The surface covered by this binder was a stretch of exposed beta strand and the loop beside it, on electron transfer flavoprotein subunit alpha from Salmonella enterica I. It offered backbone groups for hydrogen bonding and a hydrophobic patch bordered by an arginine. All the structures and binding effects described here were computed, and none was measured.

The target had this sequence: MASLVIAEHNGNTLLPSTLSTITAAKAINSDIDILMLGYGIESIAVKASHIQGISTVFVADSPLFEHLLAENVEKQISYFLNSGKNHYQSILFPASSFGKNCAPRLAAKLDVSQISDITRVIDQHTFERPIYAGNAIATVHSDDEYKVITVRPTSFAAAAAVAEDEGKAPLNLQRLFLVQIR

The starting minibinder, 65 residues long, had this one: GHLIIKLKKPIDKNISEEELNKIVDKISKELGIDFDEVKRKFEEELKKSKSDDKEITVTPTFEVN

Modelled complex:
Amino acid sequence: MASLVIAEHNGNTLLPSTLSTITAAKAINSDIDILMLGYGIESIAVKASHIQGISTVFVADSPLFEHLLAENVEKQISYFLNSGKNHYQSILFPASSFGKNCAPRLAAKLDVSQISDITRVIDQHTFERPIYAGNAIATVHSDDEYKVITVRPTSFAAAAAVAEDEGKAPLNLQRLFLVQIR
Amino acid sequence: GHLIIKLKKPIDKNISEEELNKIVDKISKELGIDFDEVKRKFEEELKKSKSDDKEITVTPTFEVN
Repeated sequence: MASLVIAEHNGNTLLPSTLSTITAAKAINSDIDILMLGYGIESIAVKASHIQGISTVFVADSPLFEHLLAENVEKQISYFLNSGKNHYQSILFPASSFGKNCAPRLAAKLDVSQISDITRVIDQHTFERPIYAGNAIATVHSDDEYKVITVRPTSFAAAAAVAEDEGKAPLNLQRLFLVQIR
Repeated sequence: GHLIIKLKKPIDKNISEEELNKIVDKISKELGIDFDEVKRKFEEELKKSKSDDKEITVTPTFEVN
């Protein structure tokens, strides 16, 4: 079983919210892939491929993703999931404006309830999230085939820093076939 | 799936019906679950707490299926 982290970046660097999301994913299972969408993002993807505990970084680099419109992001993620090579039971976004825009569309497409704003991972099926303006905690158990999760970045420590020496070591970086927009 | 709801702060055992309904409404809408089911579970927690006259508050924890 694997988890997929949808990376958040600003066009130049991977944002800390993604590093926190990776930590949440590590609490679910050890096999973690990153999916990064954008335009002109190859250097960011290379750096992400060196984060400790990451198996593969998948990159969709196209003008189609320059502004990360939620419809285009959802279509590419759905296309990737249907490729059939890896099965991800958990797809995690940062609980940022990016994640809040994109995660609901994916959850709707997959016909599952989104598990929003998690502050703790109990196990691969069970998560805590704040409710009632933070005055109550909901512990959510889900047996859904796909879990679409947004992660509260302030509740998880940032994953280990990317190593500076990239040398000639193999990169776990794969470029995706792009979804065709009609 | 199922939910376990735990309040983080105690509430007065003698909370008014109006204030209880406000809490229940917010929780039920946020989680998309039936208002009457959440309210019934809250009332069960309040009833259990009445057996101890030394306590004036309760911190509800309950499960919703």

Throughout, residues numbered above 100 are the target's and the rest are the binder's. The binder's first strand and the following loop paired with the target backbone: His2 with His141, Ile4 with Thr139, Lys6 with Ile137 and Lys8 with Asn135. Leu3 rested on Val140, and Leu7 on Ala136. From the first helix, Ile23, Lys26 and Ile27 met Tyr132, while Ile27, Glu30 and Leu31 covered Ile131. Glu30 also formed a salt bridge with Arg129 and a hydrogen bond to the Tyr132 backbone. This was our first reference, meaning the best design so far, from which each new one was made.

The first design, L7M+I27Q+E30V, was predicted to bind much more weakly. It gave no reliable bound structure, so only the old contacts offered clues. Valine could not replace the charge that Glu30 presented to Arg129, and glutamine put a polar group where Ile27 had met Ile131 and Tyr132.

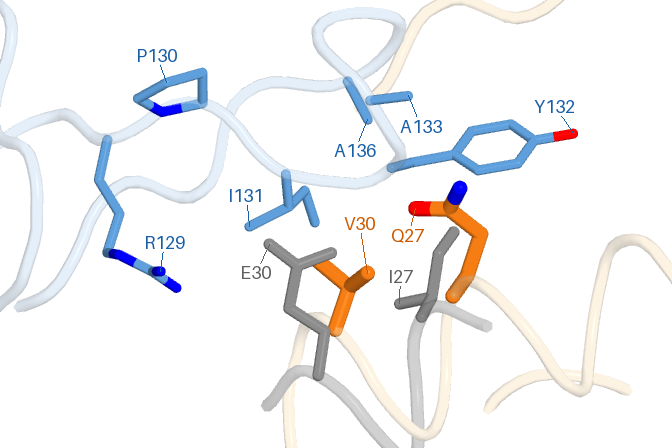
E30V and I27Q are overlaid on the reference pose near Arg129, Ile131 and Tyr132, with old side chains gray, new ones orange and target residues blue. In every panel, a dashed line is a polar contact in that particular model; the text follows the consensus of the predictions, so the two can differ.

With I5W+K6A+I27V+E30L, predicted affinity decreased sharply. Again the binder could not be placed with confidence. Leucine removed the charge facing Arg129, valine shortened the side chain lying against Ile131 and Tyr132, and tryptophan may have been too bulky where Ile5 had only grazed Ile131 and Ile137.

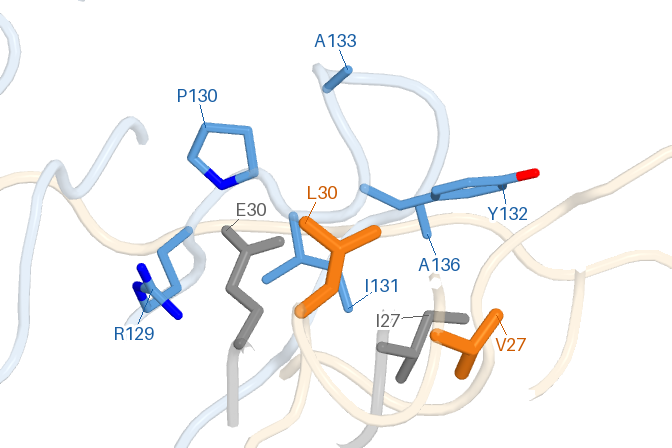
E30L and I27V are laid onto the reference pose beside Arg129, Ile131 and Tyr132.

Next came I5V+K6E+K9Y+E30Y, which was predicted to be harmful. The strand slipped along the target: Glu6 paired with Thr139 where Lys6 had paired with Ile137, and Ile4 took over His141 from His2. Val5 now touched Val140, and Tyr9 lay against Tyr132, Asn135 and Ala136. Tyr30 kept Ile131 but lost the glutamate's polar bonds, and the new packing apparently did not compensate.

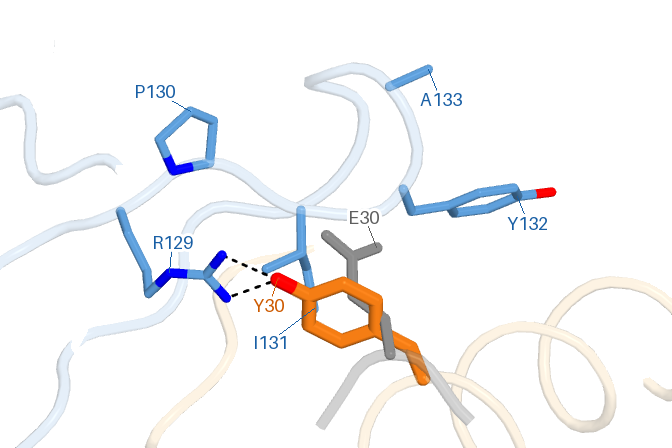
E30Y is shown with the target's Arg129, Ile131 and Tyr132.

The design L3M+L7R+I23L+L31A brought a large decrease in predicted affinity, and its position on the target was uncertain. Alanine removed most of the side chain that Leu31 had laid on Ile131, while arginine introduced a charge where Leu7 had met Ala136. Either could have mattered, as could the subtler swaps facing Val140 and Tyr132.

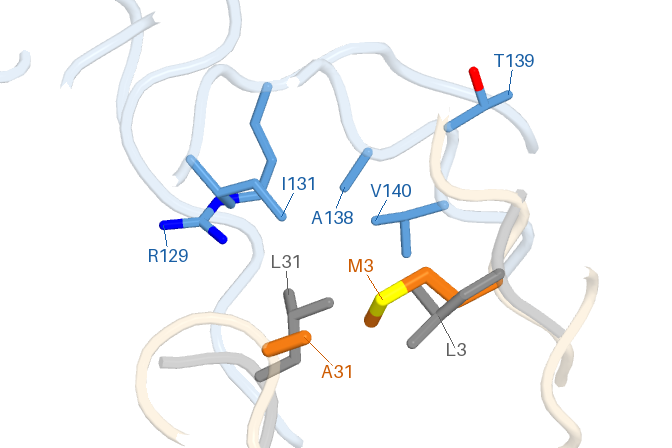
L3M and L31A appear beside the target's Ile131, Ala138 and Val140.

L7H+E30D+L31F was predicted to be very harmful, with no dependable complex to inspect. Aspartate kept the negative charge but had less reach toward the partners of Glu30. Meanwhile, rigid rings replaced the leucines on Ala136 and Ile131, and perhaps fitted those aliphatic residues less well.

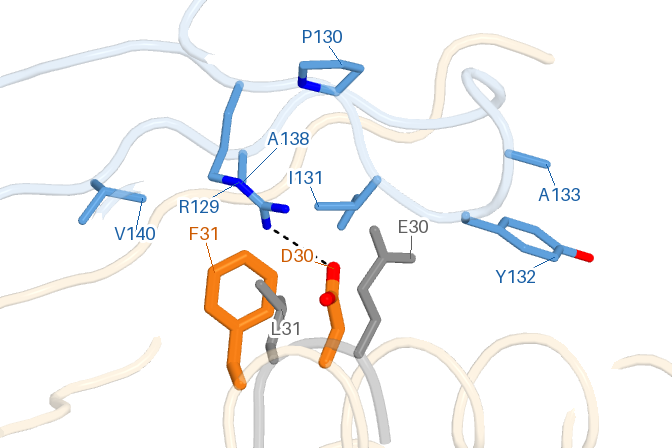
E30D and L31F are drawn with Arg129, Ile131 and Tyr132 of the target.

For L3F+I23V+E30A, the prediction was much weaker binding, again without a trustworthy pose. Alanine could make none of the polar side-chain bonds of Glu30. A smaller residue facing Tyr132 and a larger one facing Val140 may have added to the cost.

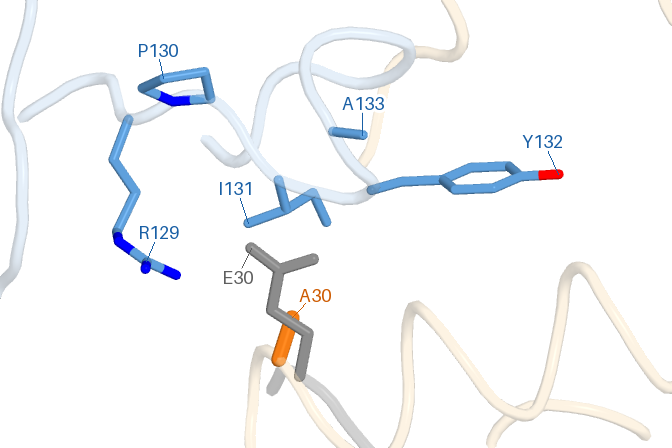
E30A is seen against the target segment from Arg129 to Ala133.

Predicted affinity decreased with K6R+K9N+K13V. Arg6 kept the backbone bond to Ile137, Asn9 brushed Asn135 as the lysine had, and position 13 stayed off the interface. Leu7 lost its packing against Ala136, but otherwise the contacts did little to explain the result.

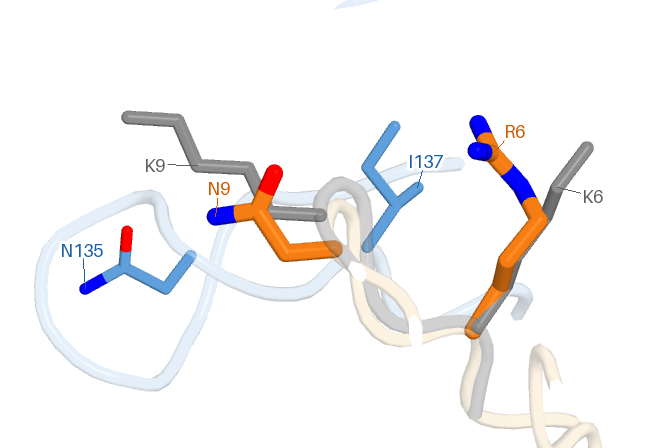
K6R and K9N are shown near the target's Asn135 and Ile137.

The design H2W+L3I+K26A was predicted to bind more tightly. Trp2 kept the histidine's backbone bond and packing with His141, and its larger ring system also reached Thr139. Ile3 still met Val140, and Ala26 still met Tyr132. Elsewhere, Ile5 settled onto Ile131 and Lys8 gained packing and a hydrogen bond at Gly134, while Leu7 eased away from Ala136 and Ile27 from Tyr132. Broader coverage of the strand by tryptophan was a plausible reason, although the three mutations were never separated. All were carried forward in the new reference.

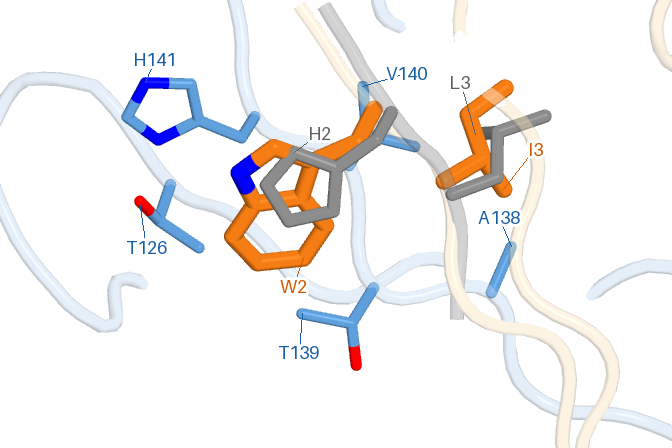
H2W and L3I are displayed with the target's Thr139, Val140 and His141.

On that background, I23N+I27T+E30L was predicted to be strongly harmful. Asn23 let go of Tyr132, and Thr27 left Ile131 and only skimmed Tyr132. Leu30 touched that tyrosine but gave up the salt bridge, the hydrogen bond and Ile131, and Lys8 lost contacts with Gly134 and Asn135. The helix seemed to have its polar and hydrophobic groups in unsuitable places.

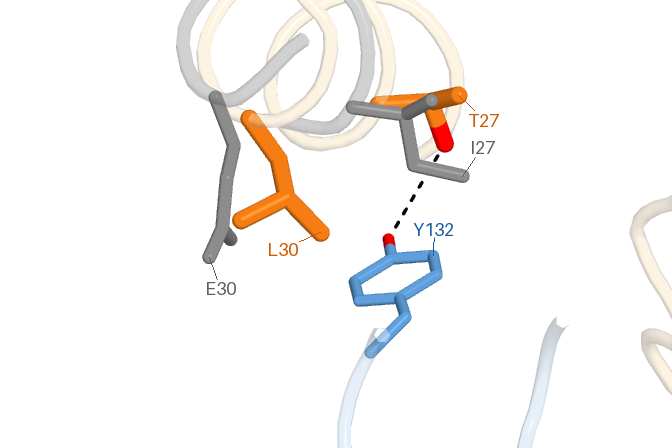
E30L and I27T are shown by the target's Tyr132, with the old binder laid onto the new pose.

Much weaker binding was predicted for I3V+K6F+L7Q+L31H, which found no convincing placement. Histidine put a polar ring where Leu31 had covered Ile131, and valine offered Val140 less surface. Leu7 had only lightly touched the target, so any cost of glutamine there might have arisen within the binder itself.

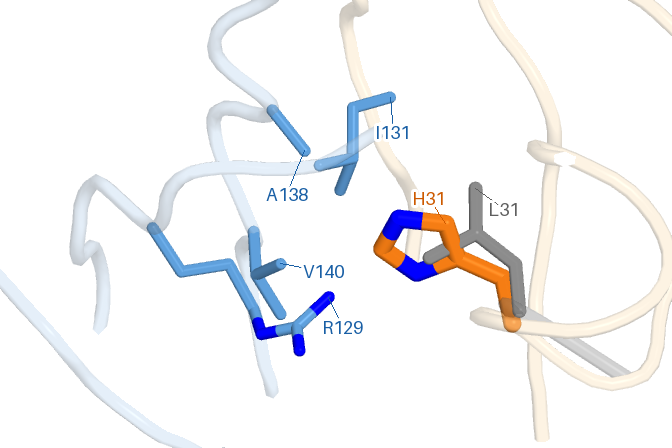
L31H appears among the target's Arg129, Ile131, Ala138 and Val140.

With I4E+K8L+D12P+L46I, predicted affinity increased. Glu4 kept the bond to Thr139, which ran through the backbone. Leu8 retained the pairing with Asn135 and the packing on Asn135 and Ile137, though it lost the lysine's contacts with Gly134. Neither position 12, in a loop, nor position 46, in the second helix, steadily touched the target before or after. Leucine may have suited the hydrophobic Ile137, or proline may have stiffened its loop, but the contacts did not settle it. This design became the reference.

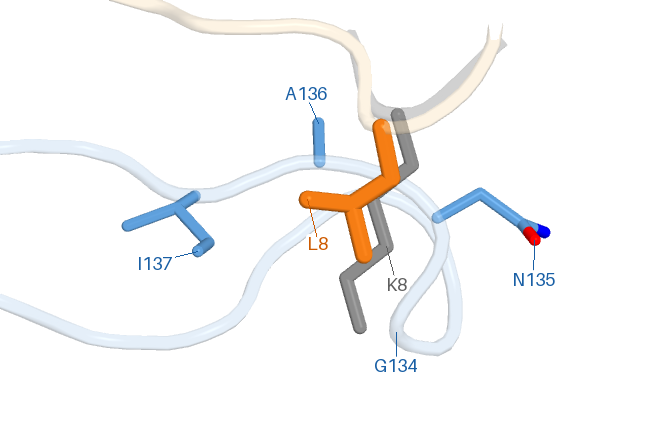
K8L is drawn alongside target residues Gly134 through Ile137.

W2F+L7F+I23A+L31Y lowered predicted affinity greatly. Yet there were new contacts: Tyr31 hydrogen-bonded to Arg129, Tyr31 and Ile5 reached Ala138, and Phe7 added Ala136. Against that, Phe2 no longer covered Thr139, Ala23 offered Tyr132 a smaller side chain, and hydrogen bonds were lost from Gly1 to Asp143 and from Glu30 to Tyr132. The added contacts were apparently worth less than what they disturbed.

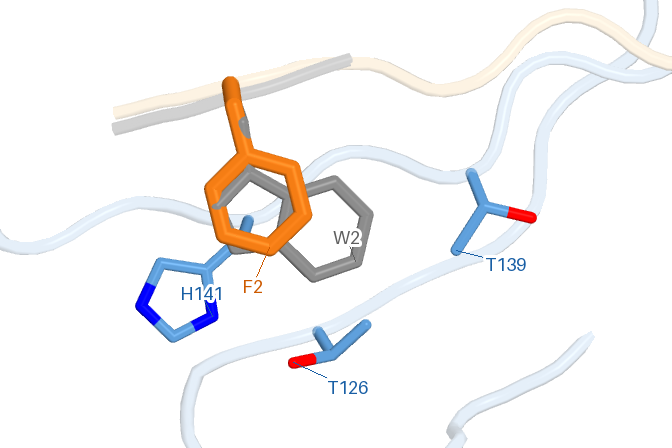
W2F is shown with the target's Thr126, Thr139 and His141.

Then came L8W+I27R+E30D, predicted to bind far more weakly and lacking a reliable bound arrangement. Tryptophan may have crowded the site that Leu8 occupied by Asn135 and Ile137. Arginine brought a charge near the hydrophobic Ile131, and aspartate again shortened the side chain serving Arg129 and Tyr132.

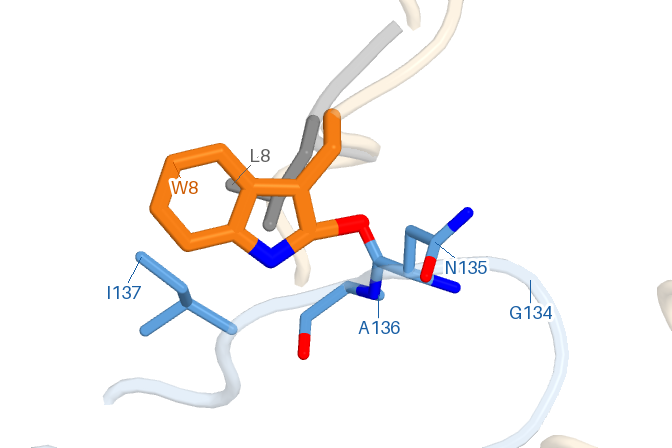
L8W is seen next to the target's Asn135, Ala136 and Ile137.

K6R+D53G+P60V was predicted to be helpful. Arg6 paired with Ile137 just as lysine had, and positions 53 and 60, in a loop and the second strand, remained without steady target contact. The gains appeared elsewhere, as Trp2 reached Thr126 and Leu8 reached Ala136. Since K6R had also been part of a losing design, arginine could not simply take the credit, and the other mutations may have adjusted the binder's fold. All three passed into the reference.

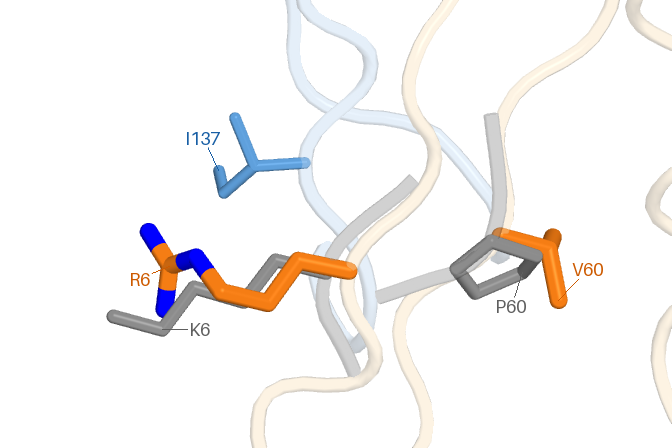
K6R and P60V are displayed with Ile137 of the target.

For E4Y+R6Q+I23G+E30L, predicted affinity fell steeply. Tyr4 and Gln6 preserved the strand pairing, and Tyr4 added packing on Thr139, although Trp2 lost Thr126. The likelier trouble lay in the helix, where Gly23 scarcely reached Tyr132 and Leu30 kept only the contact with Ile131. Glycine also tends to destabilize helices.

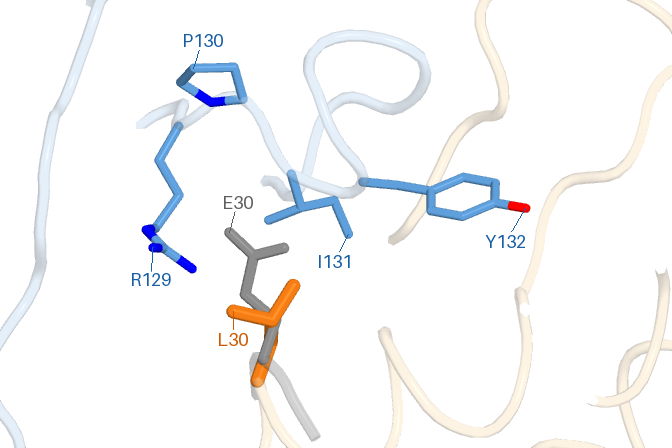
E30L appears with the target's Arg129, Pro130, Ile131 and Tyr132.

The design E4L+L7G+L8V+E30D was predicted to be highly harmful. Leu4 added packing on Thr139, and Val8 kept the partners of Leu8. Asp30 held both the salt bridge and Ile131 but lost the hydrogen bond to the Tyr132 backbone, suggesting that length mattered as well as charge. Glycine at position 7, still at the fringe of the interface, may also have loosened the strand.

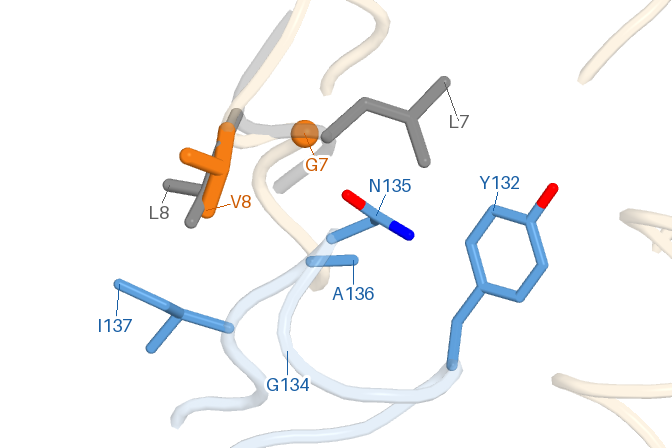
L8V and L7G are drawn near the target's Tyr132, Asn135, Ala136 and Ile137.

R6H+L7E+N65Q was predicted to bind more weakly. His6 kept its backbone bond, packed against Ile137 and hydrogen-bonded to Thr139, while Glu7 also moved against Ile137. However, Leu8 traded its pairing and packing with Asn135 for contact with Tyr132, Trp2 left Thr126, and position 65 lost a faint touch on Asp144. Fraying at the end of the paired strand may have outweighed the gains.

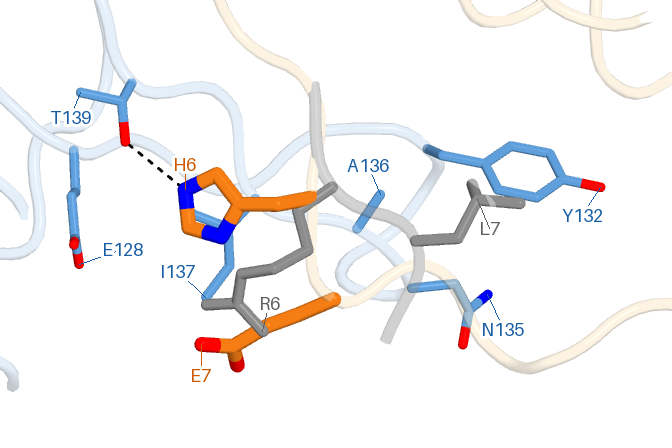
R6H and L7E are shown with the target's Asn135, Ile137 and Thr139.

The best design overall therefore combined H2W+L3I+K26A, I4E+K8L+D12P+L46I and K6R+D53G+P60V. It had a confidently modelled interface and was predicted to bind far more tightly than the start.

Its sequence was: GWIEIRLLKPIPKNISEEELNKIVDAISKELGIDFDEVKRKFEEEIKKSKSDGKEITVTVTFEVN

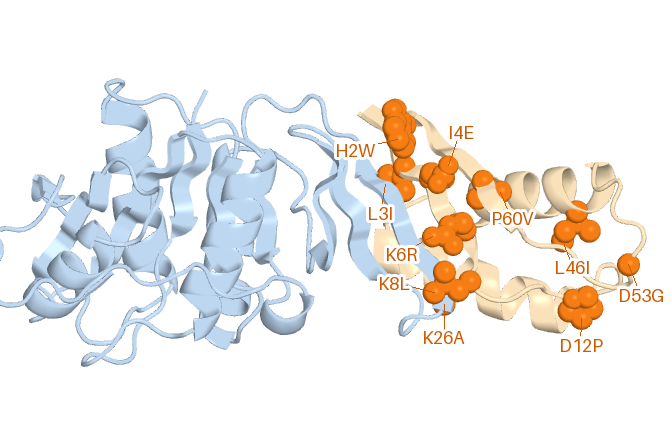
The final complex is shown with the target pale blue, the binder pale orange and the side chains that differ from the start as orange spheres.

So what did this target want? The predictions favored a strand held in register, with binder positions 2, 4, 6 and 8 paired to His141, Thr139, Ile137 and Asn135. The preferred side chains were a broad aromatic at position 2, over Thr126, Thr139 and His141, and aliphatic groups at positions 3, 5 and 8, against Val140, Ile131 and Ile137 respectively. Positions 4 and 6 kept their backbone bonds with varied side chains.

On the helix, the predictions favored isoleucine at position 23 against Tyr132, with alanine sufficient at 26, and Ile27 and Leu31 against Ile131. At position 30 they favored glutamate, which reached both Arg129 and the Tyr132 backbone. Every design that replaced Leu7, Ile23, Ile27, Glu30 or Leu31 lost predicted affinity, although none of those mutations was tested alone. On that evidence, the things to avoid were shifting the strand, shortening or neutralizing the glutamate, and making those aliphatic residues smaller, polar or aromatic.